The target was a cytochrome P460 domain-containing protein from Pseudomonadota.

Target sequence: MKIFQAILPAALTLGLTHAALAEPNRVEFPDNLGELALYTTVARGDIFENVYTSQEALDAIQQNDEPPYGTQIVLEIFRDDALWRYFVMQNGEGWGDEYDETTRTGDWQFQWYWPDGTINTEENTERCRACHQSREGRSYMFTYNDARRFE

Starting minibinder sequence: GPSPEARRELRRILRGLHMYAIIVHIMEEEGYNKAASMAEDLLDDIRDYMRFARRHGARRIYRRLRRFYRDVRRAPRVDARLVRQARRVLESA

Backbone model:
Amino acid sequence: MKIFQAILPAALTLGLTHAALAEPNRVEFPDNLGELALYTTVARGDIFENVYTSQEALDAIQQNDEPPYGTQIVLEIFRDDALWRYFVMQNGEGWGDEYDETTRTGDWQFQWYWPDGTINTEENTERCRACHQSREGRSYMFTYNDARRFE
Amino acid sequence: GPSPEARRELRRILRGLHMYAIIVHIMEEEGYNKAASMAEDLLDDIRDYMRFARRHGARRIYRRLRRFYRDVRRAPRVDARLVRQARRVLESA
């Protein structure tokens, strides 16, 4: 199953080995997922995802503003009805400065987590940035319009 | 014609367009419940890039994007042929 965990075709990582050695990134596992708003869900094949962000981020997007620094977008990913992984994208002022212009996604960084909330180091987050660059005009979010429409 | 700076920007946004077309195609193949919404976002992207190409005098790229927009709008899904078309637009820049 390729799209959120495998949206990242291997060809996009060619020639970026030094950029792929990115520092331990600044993304945090959310303190309290229950305080974030569930603004959309994703279903495909054996994958189901709950998607969360802060009300402040939703308000900003609905006003055509950028999500404020500190915003987390959290995917809670189930495979065959079992919690499989979390994926978090989070922005912070100047966080994009750690990357070359060709490999950054604004000030967003991306991280995978195991179900227990520990960092999943088996995934390459460089591929996350590559795919999310296609959404630059939508705050780098694939679910931007879901956020805009959320009531 | 487009300035060197505009040409670099065109290549960047067309690379993104090709990537997003791939993503939409895969989401449709896998039965993503919001794939139709993603296809509408693809159409919006093409329209934005047509405006950019026109503003910067990239007439050939504008015409290719206009054709791509029409073909995506008329298609029941973003199939492999349309993904290859997006790649050809990128390669023409």

All structures and binding outcomes here were predicted from modeled complexes rather than measured.

The first step was Y20F+A58F. Y20, in the binder's first helix, rested against target R135 and F142, while the loop residue A58 made no lasting contact with the target. In simulations of the complex, the variant was predicted to bind more favorably than the starting design, and it became the parent sequence, the basis for further replacements. F20 kept both partners, and F58 formed no steady contact. Elsewhere, binder K34 gained packing against target V42, and binder M19 lost it against target C131. The tyrosine hydroxyl appeared dispensable, although the gain could not be assigned to either replacement.

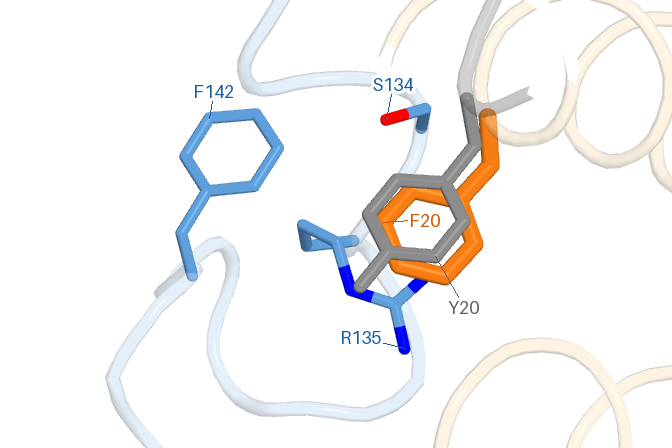
Y20F beside target S134, R135 and F142, with the old side chain in gray, the new one in orange and target residues in blue. The close-ups each come from a single predicted structure, whose polar contacts are dashed; a bond that most other predictions lack is treated as absent in the text.

G16S+I23R changed two positions in the first helix. G16 grazed target S134, and I23 packed against target C131 and F142. With this pair included, the binder was predicted to underperform the parent sequence. S16 only brushed target Q133 and S134, R23 kept F142 but lost C131, and binder K34 lost its hydrogen bond to the backbone of target T41. A charged side chain probably suited this nonpolar patch less well than isoleucine, though the serine may have contributed.

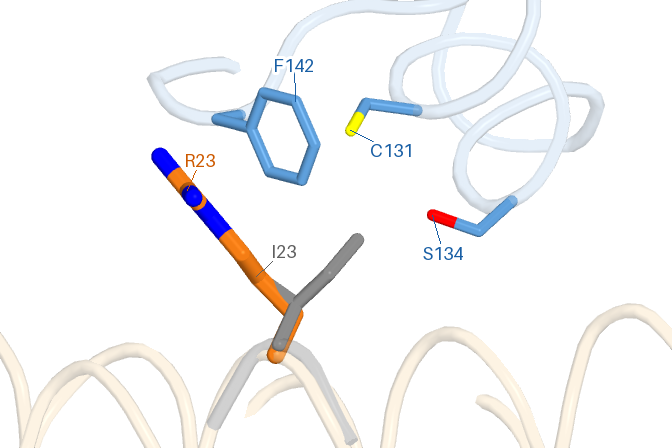
I23R with target C131, S134 and F142.

In R12K+D41I, the first replacement altered a residue that formed a salt bridge with target E136. The other, in the second helix, altered one that hydrogen-bonded to target N145. Together they yielded a far looser predicted binder. The variant could not be placed reliably on the target, so its contacts were unknown. Lysine retains the charge with less reach, whereas an isoleucine side chain cannot form hydrogen bonds, and either difference could have mattered.

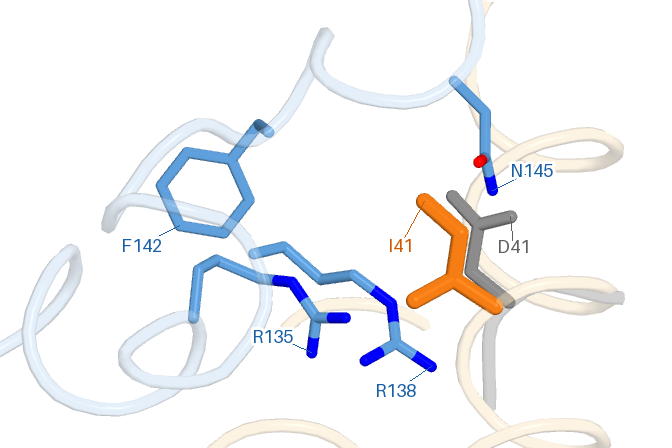
D41I, overlaid on the parent's pose, with target R135, R138, F142 and N145.

The next step was K34W+H56N. Binder K34, in a loop, hydrogen-bonded to target T40 and the backbone of T41, formed a salt bridge with D146, and lay against T40, V42 and D146. H56, in the second helix, had no steady target partner. The computed outcome for engagement of the target was a large loss. W34 packed against target V42, F142 and T143 without any of the lysine's polar bonds, and N56 remained unengaged. Losing those bonds was the likeliest cause.

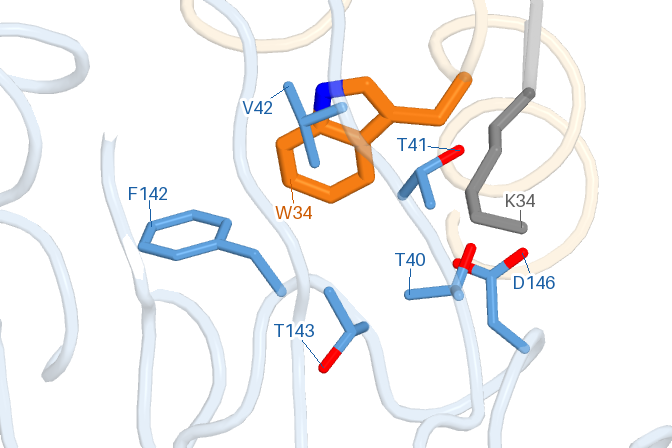
K34W with target T40, T41, V42, F142, T143 and D146.

R12Y+Y32R replaced the arginine paired with target E136 and a loop tyrosine that leaned on target V42 and R44. In the modeled complex, this variant bound far less favorably than the parent sequence. No dependable binding arrangement emerged. Tyrosine at position 12 could not supply a salt bridge, and arginine at position 32 may have been repelled by target R44, but the two effects could not be separated.

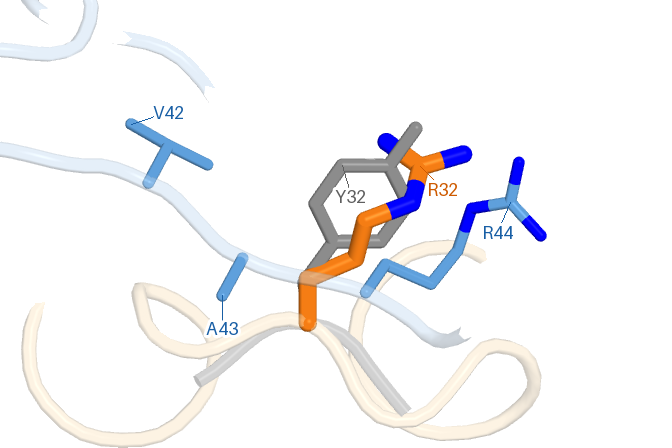
Y32R, overlaid on the parent's pose, with target V42, A43 and R44.

M19R+F20H changed neighbors in the first helix, where M19 touched target S134 and F20 touched R135 and F142. As long as it carried both replacements, the binder was expected to fall far short of the parent sequence. R19 kept the S134 contact and hydrogen-bonded to the backbone of target A130, while H20 exchanged its packing for a hydrogen bond to R135. Target R135 also gained contact with binder M38, and its salt bridge moved from binder D45 to D41. The new polar bonds apparently did not compensate for the nonpolar surface given up.

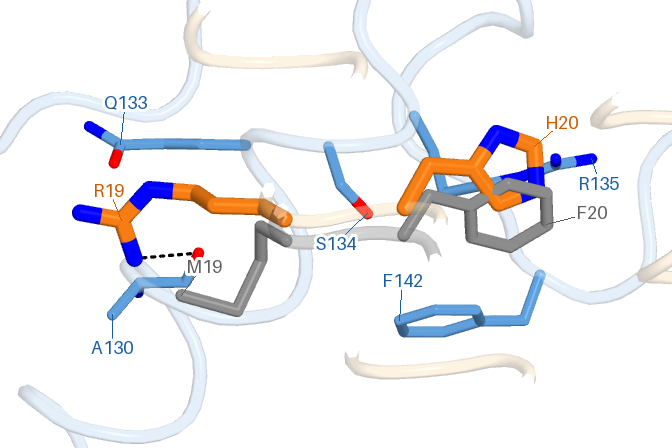
M19R+F20H with target A130, Q133, S134, R135 and F142.

N33W altered a single loop residue. N33 sat against V42 and A43 in a target strand, making a backbone-to-backbone hydrogen bond with A43 and also bonding to that backbone through a further contact. Applied to this binder, the replacement yielded much weaker predicted binding. The model gave no trustworthy placement for the variant. The bulky indole may have kept the loop from approaching the strand closely.

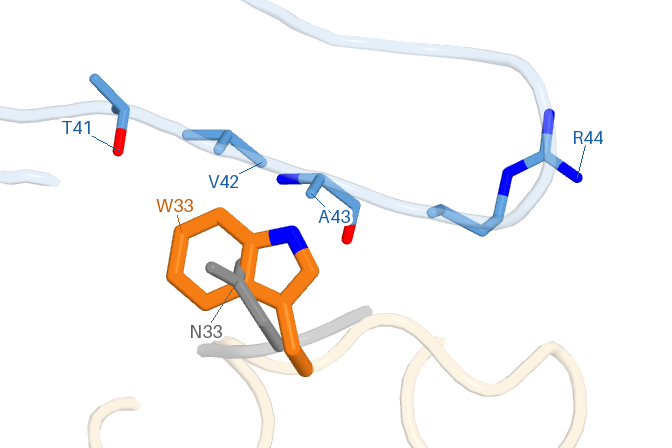
N33W, overlaid on the parent's pose, with target T41, V42, A43 and R44.

K34V replaced only the loop lysine that linked target T40, T41, V42 and D146. The predicted outcome was a large loss of engagement. V34 retained just the packing against V42, and the binder shifted on the target. This isolated the importance of position 34, where a short nonpolar side chain presumably lacked both the reach and the charge to hold the loop in place.

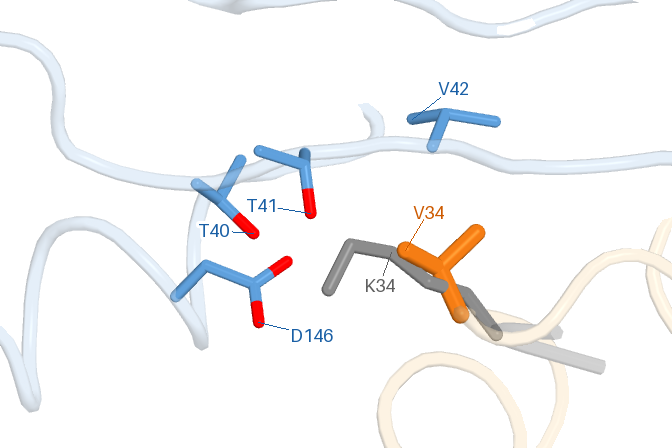
K34V with target T40, T41, V42 and D146.

N33L exchanged the asparagine beside target V42 and A43 for a nonpolar residue of similar size. In simulations, the variant was predicted to bind far less favorably than the parent sequence. Its position on the target remained uncertain. Since leucine shared tryptophan's outcome, bulk alone seemed an insufficient explanation, and asparagine's polarity or its ability to support a tight loop conformation probably mattered.

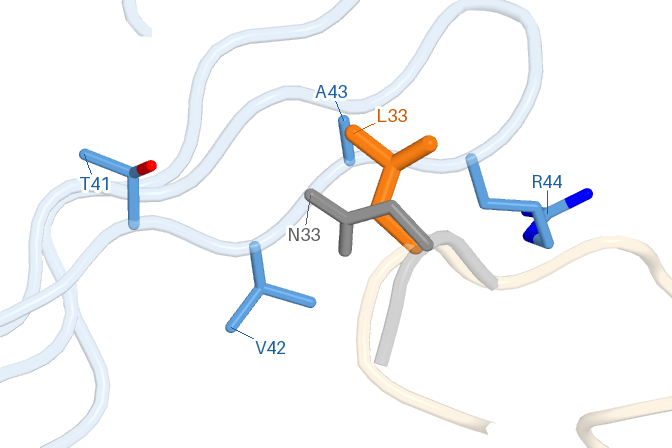
N33L, overlaid on the parent's pose, with target T41, V42, A43 and R44.

F20W+K34I enlarged the ring facing target R135 and F142 and replaced the lysine bonded to T40, T41 and D146. With both included, the binder was predicted to trail the parent sequence by a wide margin. It adopted a different pose, with W20 against target S134, R135 and F142, and I34 against F87, W112 and F142. Given the result of K34V, removal of the lysine could plausibly account for the loss.

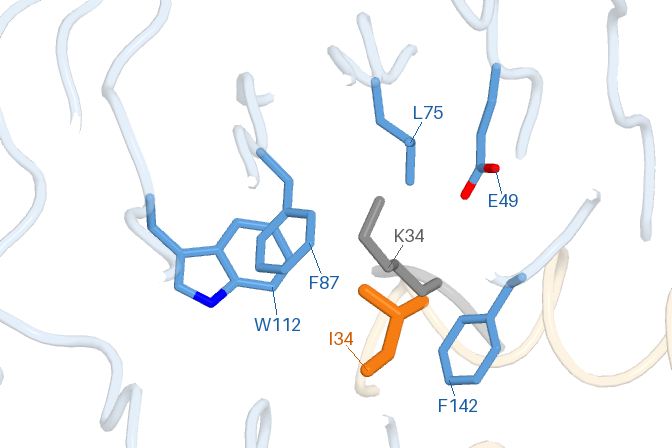
K34I, with the parent binder overlaid on the new pose, near target E49, L75, F87, W112 and F142.

F20M put a flexible chain in place of the ring that met target R135 and F142. It yielded a binder roughly equivalent to the parent sequence in predicted affinity, and was not carried forward. M20 kept only R135. Binder M19 picked up target C131, binder I23 traded C131 for target L8, and binder K34 lost its bond to target T41. Neighboring nonpolar side chains seemed able to rearrange and offset the missing ring.

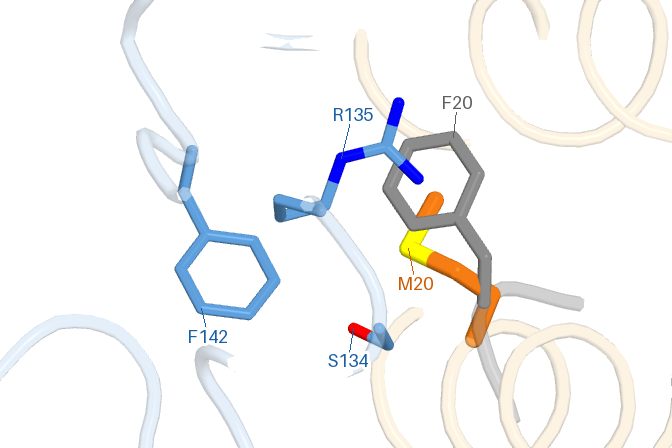
F20M with target S134, R135 and F142.

I23F+N33S changed the helix residue lying on target C131 and F142 together with the loop residue beside V42 and A43. The modeled result for target engagement was a large loss. F23 touched only F142. S33 preserved the hydrogen bonds and packing with A43 but lost V42, and binder K34 again lost its bond to target T41. Retaining the A43 bonds was therefore not enough, and a poorer fit at either position may have been responsible.

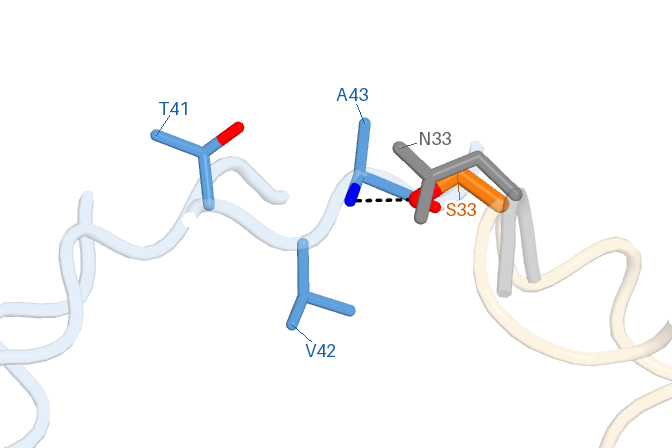
N33S with target T41, V42 and A43.

F20W+D44E combined a change to the ring against target R135 and F142 with one in the second helix, where D44 only skimmed target R138 and N145. In the modeled complex, the variant bound about as favorably as the parent sequence, which was retained. W20 added packing against target S134, and E44 formed salt bridges with target R138 and R148. These extra contacts did not explain the unchanged outcome, although exposed salt bridges often contribute little in water.

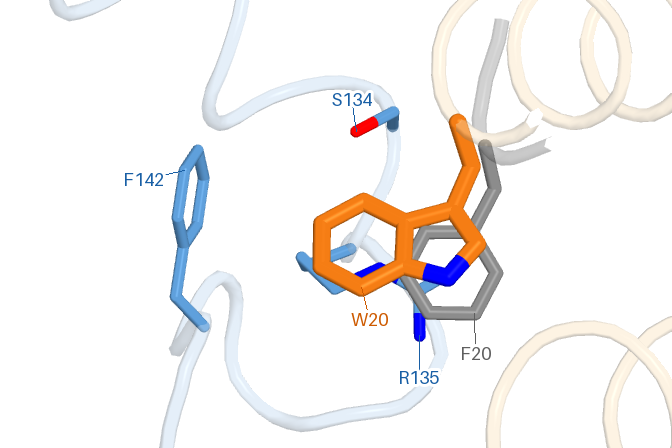
F20W with target S134, R135 and F142.

G16N added a side chain in the first helix, where glycine had scarcely reached target S134. With this replacement included, the binder was predicted to outbind the parent sequence, and it became the new parent. N16 packed against S134 and hydrogen-bonded to target E136 and the backbone of Q133. The amide probably bridged a gap to this polar surface, which the shorter serine had only brushed.

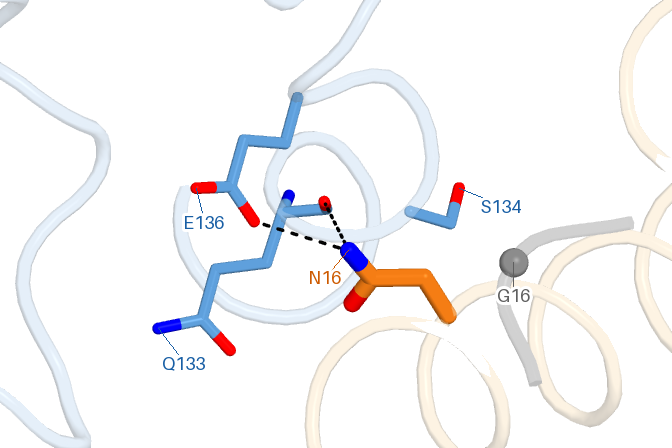
G16N with target Q133, S134 and E136.

N16L+M19Q replaced that asparagine, with its bonds to target Q133 and E136, and the methionine resting on target S134. The pair yielded a looser predicted binder and was not kept. L16 packed against Q133, S134 and E136 without hydrogen bonds, Q19 still touched S134, and binder F20 gained contact with it too. The missing hydrogen bonds offered a likely reason, though a cost from glutamine could not be excluded.

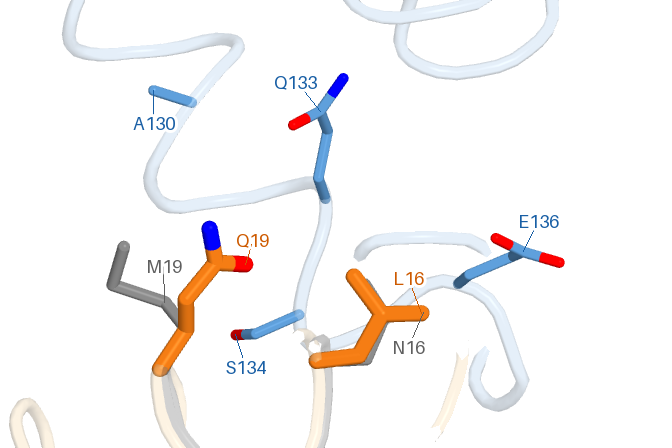
N16L+M19Q with target A130, Q133, S134 and E136.

The best design overall carried G16N+Y20F+A58F. It was predicted to bind far better than the starting design, with a confidently modeled interface.

Final sequence: GPSPEARRELRRILRNLHMFAIIVHIMEEEGYNKAASMAEDLLDDIRDYMRFARRHGFRRIYRRLRRFYRDVRRAPRVDARLVRQARRVLESA

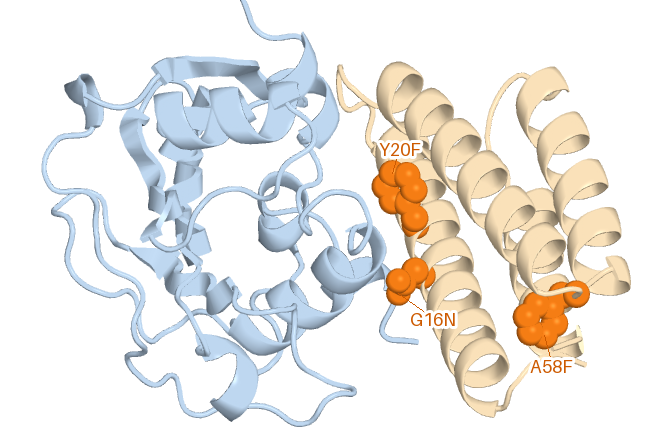
The final complex, with the target in pale blue, the binder in pale orange and the side chains of G16N+Y20F+A58F as orange spheres.

The predictions favored a binder loop fitted to the target strand from T40 to R44, with asparagine at position 33 against A43 and lysine at position 34 reaching T40, T41 and D146. Nonpolar replacements at either position were very costly, even alone. In the first helix, the predictions favored a hydrogen-bonding amide at position 16, the only replacement shown to help by itself. Position 20 suited a sizable nonpolar side chain near target R135 and F142: phenylalanine, methionine or, alongside D44E, tryptophan.

Less directly, paired replacements supported keeping binder M19, I23 and Y32 for packing, D41 for its bond to target N145, and perhaps R12, although its salt bridge was absent from the final interface. The predictions argued against placing charged or polar groups at the packing positions, and against trading the polar bonds of positions 16, 33 and 34 for nonpolar contact.